The target is a bacteriocin immunity protein from Pediococcus argentinicus. The site is a largely helical surface where hydrophobic side chains lie among charged and polar ones, and the binder is a nanobody.

Target sequence: MTKRAAALLKKMDNVLENEDIRDNERQILEASKKELVKSGNDLREAAQLESILRPYALKQSLSKPMGLFYNDLGSQYGNRRGTFIFPMF

Starting nanobody: QVQLQESGGGLVQPGGSLRLSCAASGSFNTPDSVGWYRQAPGKQREQVATIFTIYLMIYADSVKGRFTISRDNAKNTVYLQMNSLKPEDTAVYYCNADSLRSWHSVSDSWGQGTQVTVSS

Co-folded model of the target and the binder:
Amino acid sequence: MTKRAAALLKKMDNVLENEDIRDNERQILEASKKELVKSGNDLREAAQLESILRPYALKQSLSKPMGLFYNDLGSQYGNRRGTFIFPMF
Amino acid sequence: QVQLQESGGGLVQPGGSLRLSCAASGSFNTPDSVGWYRQAPGKQREQVATIFTIYLMIYADSVKGRFTISRDNAKNTVYLQMNSLKPEDTAVYYCNADSLRSWHSVSDSWGQGTQVTVSS
């Protein structure tokens, strides 16, 4: 497991310890954590997790801890997922 | 635009079973997620079950082990199998679908709802 993957896992564990996250958010994070531990593929798991959480974020329906985690996830992995984001002109 | 039609609601005795269907039509791509929500009179709408992928389904604690969400992509339909029904499951059940339209936009579609009544 890479240093970056281990850092993501630690962040996920920290969020899972927070009692303020919603039950649906806990289930999403636990499933992603299982796959990350199994595969070590943090790029794939971050991309999947971002995709699952983005609709909730756009609707402003994430809990505070999950919102912070989501923003950090985007900051750490936004350019590493091979996704190309441009302003539309 | 995606249109959602729920069906399968009704009156059932405690311990009984129902299967709800959420059929999607219109300008339709496969949604990123499809969920069932319910609202009892005087209560806030609550999440019941959501399917994201064939490996990721989430459930409210109150329905785990009794309800199963599934998807049939060939029919563009999501099902909620509800077993061991209890009076507290009485509510209007709504289907919701989320589709990412772009990086910054999500399409959020809701059905009209179907009544489930569990009467002792």

Nothing here comes from an experiment: structures and effects on binding alike are computed. Numbering runs sequentially along each chain, with no antibody scheme. Each round mutates the parent sequence, meaning the best nanobody so far.

## Round 1: V106A

V106 in CDR3 rests against the target's P55 and L58. Is V106A favourable or unfavourable for binding?

Unfavourable, the prediction says, and the parent stays. The variant has no reliable pose, but alanine is probably too short to cover that hydrophobic patch.

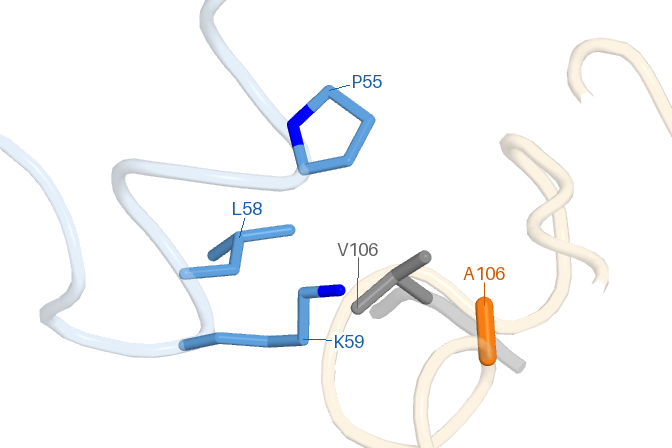
V106A laid onto the parent's pose, with the old side chain gray, the new one orange and target residues P55, L58 and K59 blue. Throughout, dashed lines are the polar contacts of just the one model drawn; only those that persist from model to model count as bonds in the text.

## Round 2: L56I, I58P, D98E, S105A

In CDR2, L56 touches target A31, and I58 meets target N24 and Q27. In CDR3, D98 forms a salt bridge with target K59, and S105 grazes target L58. What do L56I, I58P, D98E and S105A together do to affinity?

They reduce predicted affinity and are dropped. The binder's placement becomes uncertain. Proline may distort the CDR2 strand, though no mutation can be blamed alone.

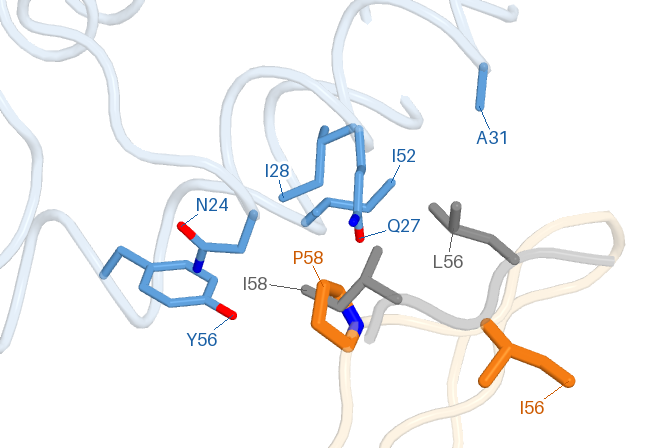
I58P and L56I near target N24, Q27 and A31.

## Round 3: W103R

W103 in CDR3 lies against target E50 and R54. Is the W103R variant a stronger binder than the parent sequence?

Yes, it is predicted to be stronger, and it becomes the parent. R103 sits near target R54, a like charge that should repel it, so the contacts do not explain the gain.

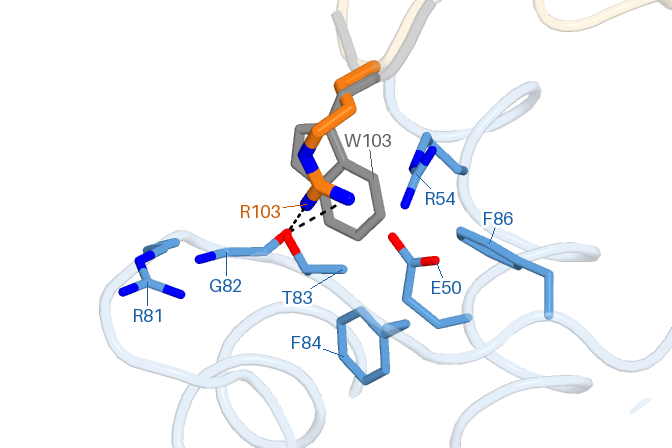
W103R near target E50 and R54.

## Round 4: T53H, I58L, L100Q, S105G

T53 in CDR2 has no steady partner, while I58 meets target N24 and Q27. In CDR3, L100 covers target R54 and P55, and S105 brushes target L58. Do T53H, I58L, L100Q and S105G make binding worse?

Yes, far worse in the prediction, and the parent stands. No dependable pose emerges. Losing the hydrophobic L100 is one plausible cause among several.

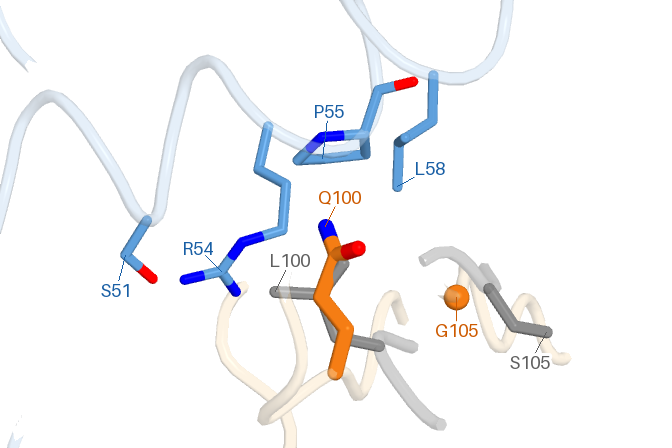
L100Q and S105G near target R54, P55 and L58.

## Round 5: F52Y, Y59F, R103P, V106I

In CDR2, F52 nestles among target I28, I52 and Y56, and Y59 makes a backbone hydrogen bond to target Q27. In CDR3, R103 is near target R54, and V106 touches target P55, L58 and K59. Do F52Y, Y59F, R103P and V106I help or harm?

They greatly harm predicted binding and are discarded. A buried hydroxyl or a proline-stiffened loop could be responsible, but there is no trustworthy structure to decide from.

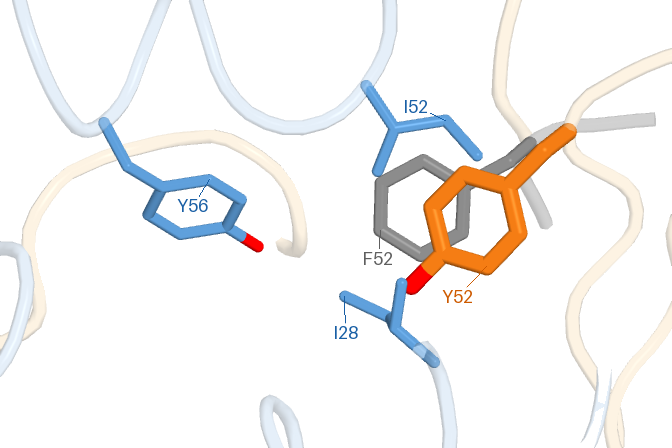
F52Y near target I28, I52 and Y56.

## Round 6: S33D

S33 in CDR1 makes no lasting contact with the target. Is S33D favourable or unfavourable?

It is computed to be strongly unfavourable, so serine stays. The pose is unresolved and the contacts offer no explanation; perhaps the charge disturbs the nanobody's own loops.

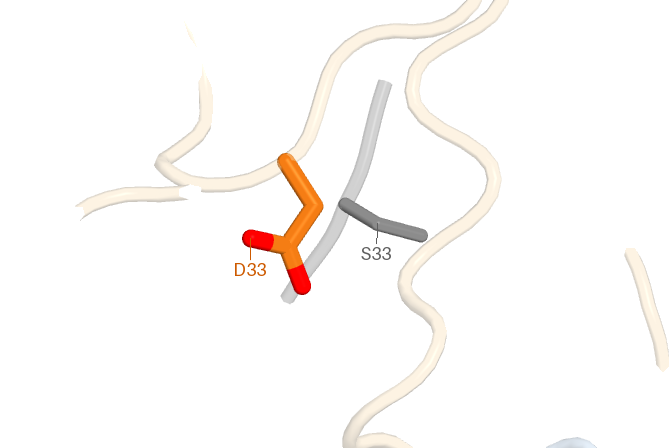
S33D, with no target residue close enough to draw.

## Round 7: T53F

T53 in CDR2 still lacks a steady target partner. What does T53F do to affinity?

It lowers predicted affinity, and the parent is unchanged. The binder cannot be placed with confidence, possibly because this interface has no snug place for a large ring.

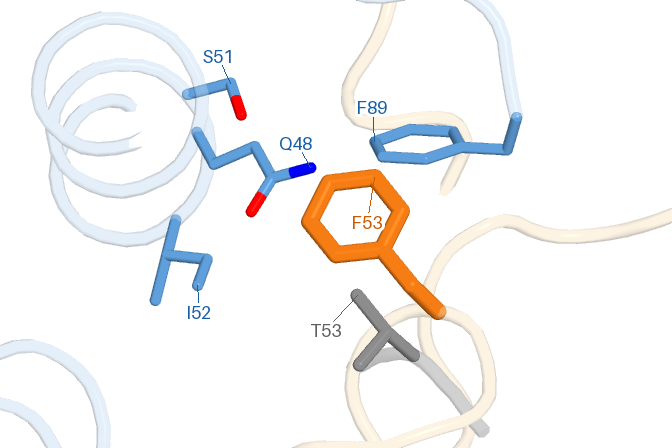
T53F near target Q48, S51, I52 and F89.

## Round 8: L56R, I58V, Y59F, L100A

In this parent's CDR2, L56 touches target I52, I58 meets target N24 and Q27, and Y59 keeps its backbone bond to Q27. L100 in CDR3 covers target R54 and P55. Do L56R, I58V, Y59F and L100A give a stronger binder?

No, a much weaker one is predicted, and it is set aside. Its pose is doubtful. Adding charge at one hydrophobic contact while trimming others probably costs packing.

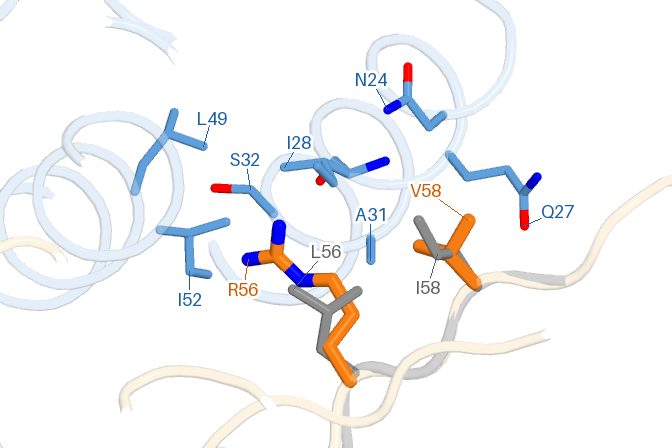
L56R and I58V laid onto the parent's pose, near target N24, Q27 and I52.

## Round 9: L100G

L100 in CDR3 leans on target R54 and P55. Is the L100G variant worse at binding than the parent sequence?

Yes, far worse as modelled, so leucine stays. No convincing complex forms. Glycine removes the side chain and loosens the backbone, and either could matter.

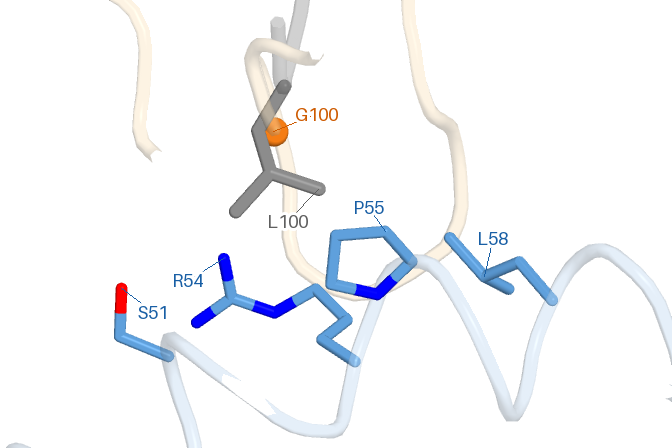
L100G near target R54 and P55.

## Round 10: V106A

With R103 in the parent, V106 in CDR3 contacts target P55, L58 and K59. Does V106A help or harm here?

It harms predicted binding severely and is dropped again, with no settled pose. Losses in two backgrounds suggest that this patch needs valine's bulk.

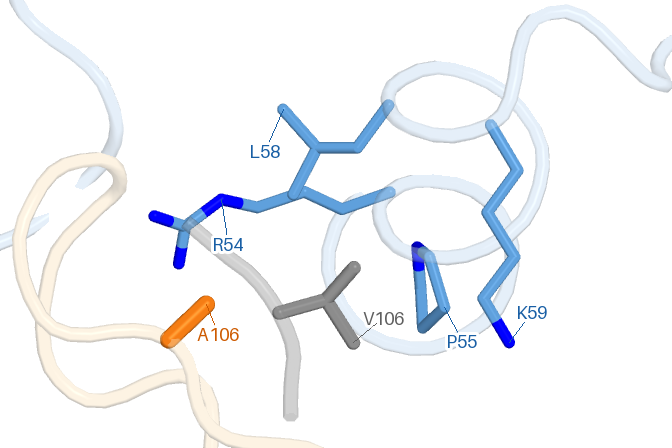
V106A near target P55, L58 and K59.

## Round 11: D32N

D32 in CDR1 has no consistent target contact. Is D32N favourable or unfavourable?

Favourable, by the prediction, and it is carried forward. N32 hydrogen-bonds to target S51, including its backbone, and rests on target P55. The likely reason is that an amide can donate a hydrogen bond to a backbone carbonyl, which a carboxylate cannot.

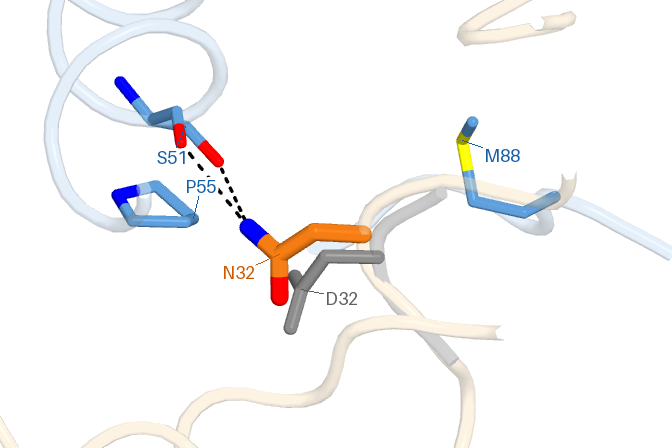
D32N near target S51, P55 and M88.

## Round 12: V34I, T53K, L56Y, H104N

V34 in CDR1 and T53 in CDR2 have no steady partners. L56 in CDR2 touches target I52, and H104 in CDR3 skims target L58. What do V34I, T53K, L56Y and H104N do to affinity?

They reduce computed affinity and are not kept. Y56 reaches target A31, S32 and I52 and hydrogen-bonds to target E45. K53 grazes target S51, N104 skims target L58, and I34 finds no partner. The pose shifts, so the new contacts may come at the expense of overall fit.

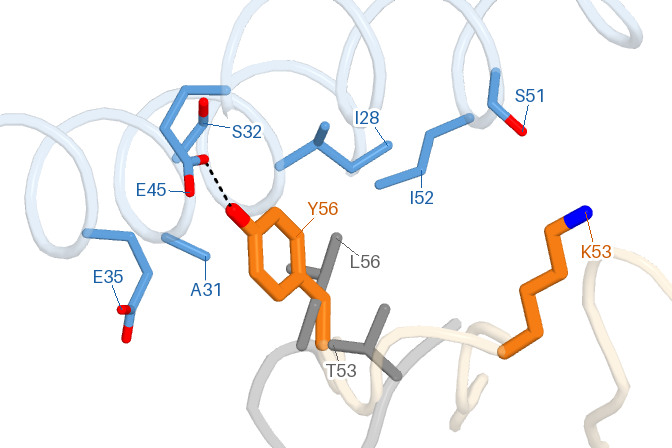
L56Y and T53K near target A31, E45, S51 and I52.

## Round 13: H104D

H104 in CDR3 only just reaches target L58. Is the H104D variant a stronger binder?

No, it is predicted to be about equivalent, and the parent stays. D104 makes the same glancing contact, suggesting that this position contributes little.

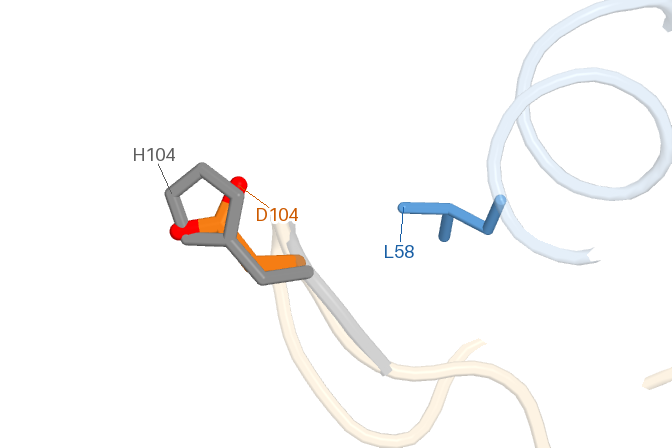
H104D near target L58.

## Round 14: L100N

L100 in CDR3 still covers target R54 and P55. Is the L100N variant worse at binding?

Yes, it is predicted to be far worse and is dropped. N100 keeps target R54 and hydrogen-bonds to the backbone of target S51, but leaves P55. The binder's N32, F52 and V106 also lose target P55, I28 and K59, respectively. As with glycine, the likely cost is leucine's hydrophobic packing, which a hydrogen bond does not repay.

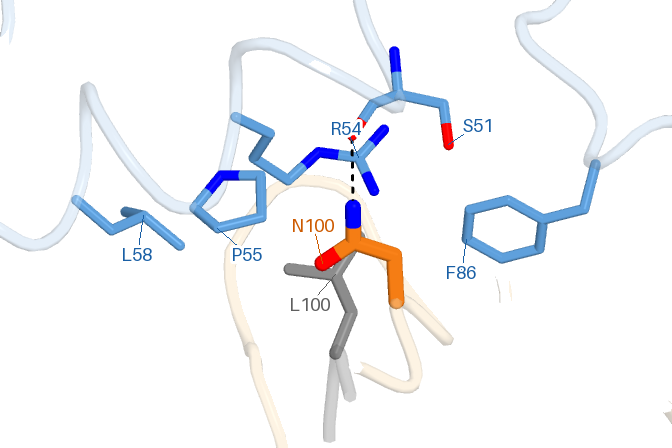
L100N near target S51, R54 and P55.

## Round 15: T30G, P31I, I54N, S99T

T30 and P31 in CDR1, I54 in CDR2 and S99 in CDR3 all lack steady target contacts. Do T30G, P31I, I54N and S99T help or harm?

They help predicted binding, and all join the parent. I31 lies against M88 and F89 in the target's C-terminal loop, and N54 hydrogen-bonds to target Q48, while G30 and T99 remain unengaged. The binder's F28, V34 and T53 gain target F89, M88 and P87, respectively, although F52 loses target I28 and L56 loses target I52. Engaging the hydrophobic loop probably outweighs those losses, but no single mutation can take the credit.

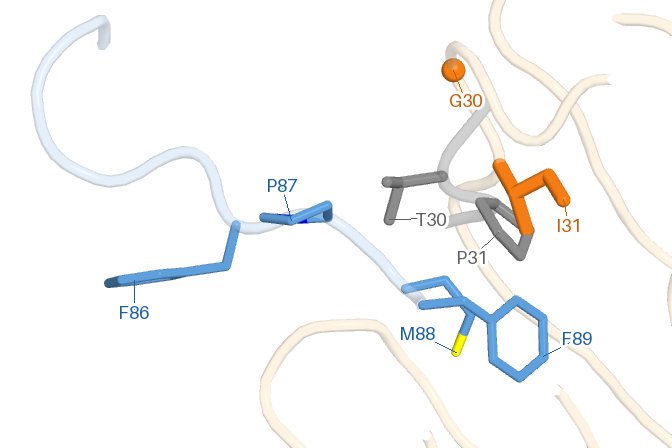
P31I and T30G near target M88 and F89.

## Round 16: T53F

T53 in CDR2 now touches target F86, P87 and M88. Is T53F favourable or unfavourable in this parent?

Strongly favourable, the prediction says, and it is kept. F53 fits between the target's helical Q48, S51 and I52 and its loop residues F86 and M88. The binder's A24, N32 and I58 lose target F89, P55 and N24, respectively. The same mutation hurt in round 7, so the intervening changes have probably set up a pocket for the ring.

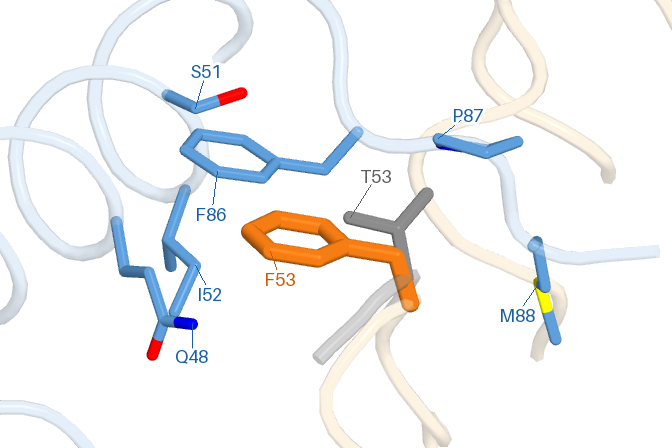
T53F near target Q48, S51, I52, F86 and M88.

## What this target wants

The best design comes from round 16 and carries T30G, P31I, D32N, T53F, I54N, S99T and W103R. It is predicted to bind far better than the start, with a confidently modelled interface.

Final nanobody: QVQLQESGGGLVQPGGSLRLSCAASGSFNGINSVGWYRQAPGKQREQVATIFFNYLMIYADSVKGRFTISRDNAKNTVYLQMNSLKPEDTAVYYCNADTLRSRHSVSDSWGQGTQVTVSS

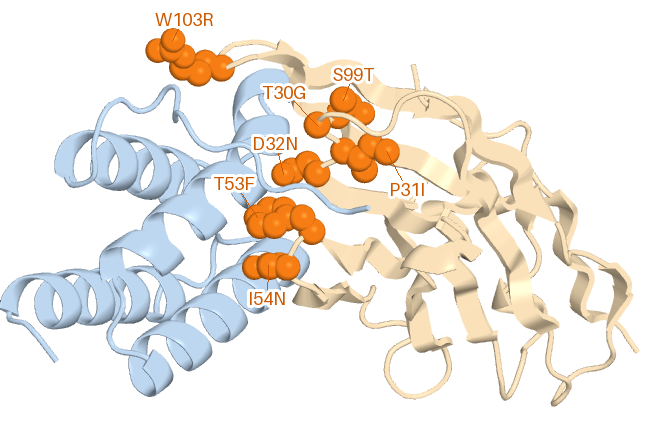
The final complex, with the target pale blue, the binder pale orange and side chains that differ from the start as orange spheres.

The predictions favour hydrophobic bulk at binder positions 100 and 106, over target R54, P55 and L58, and a neutral amide at 32 facing target S51. They favour phenylalanine at 53 once the binder's F28, I31 and V34 engage the target's C-terminal loop.

Other contacts appear in the model but are never tested singly. The binder's F52, L56 and I58 cover target I52, I28, A31 and Q27, and its N54 bonds to target Q48. Salt bridges join its D98 and D108 to target K59, and its K64 to target D23.

The predictions disfavour shrinking the binder's V106, making L100 small or polar, and placing aspartate at 33. They also caution against judging a mutation apart from its parent sequence, since a large side chain seems to pay only when its surroundings can receive it.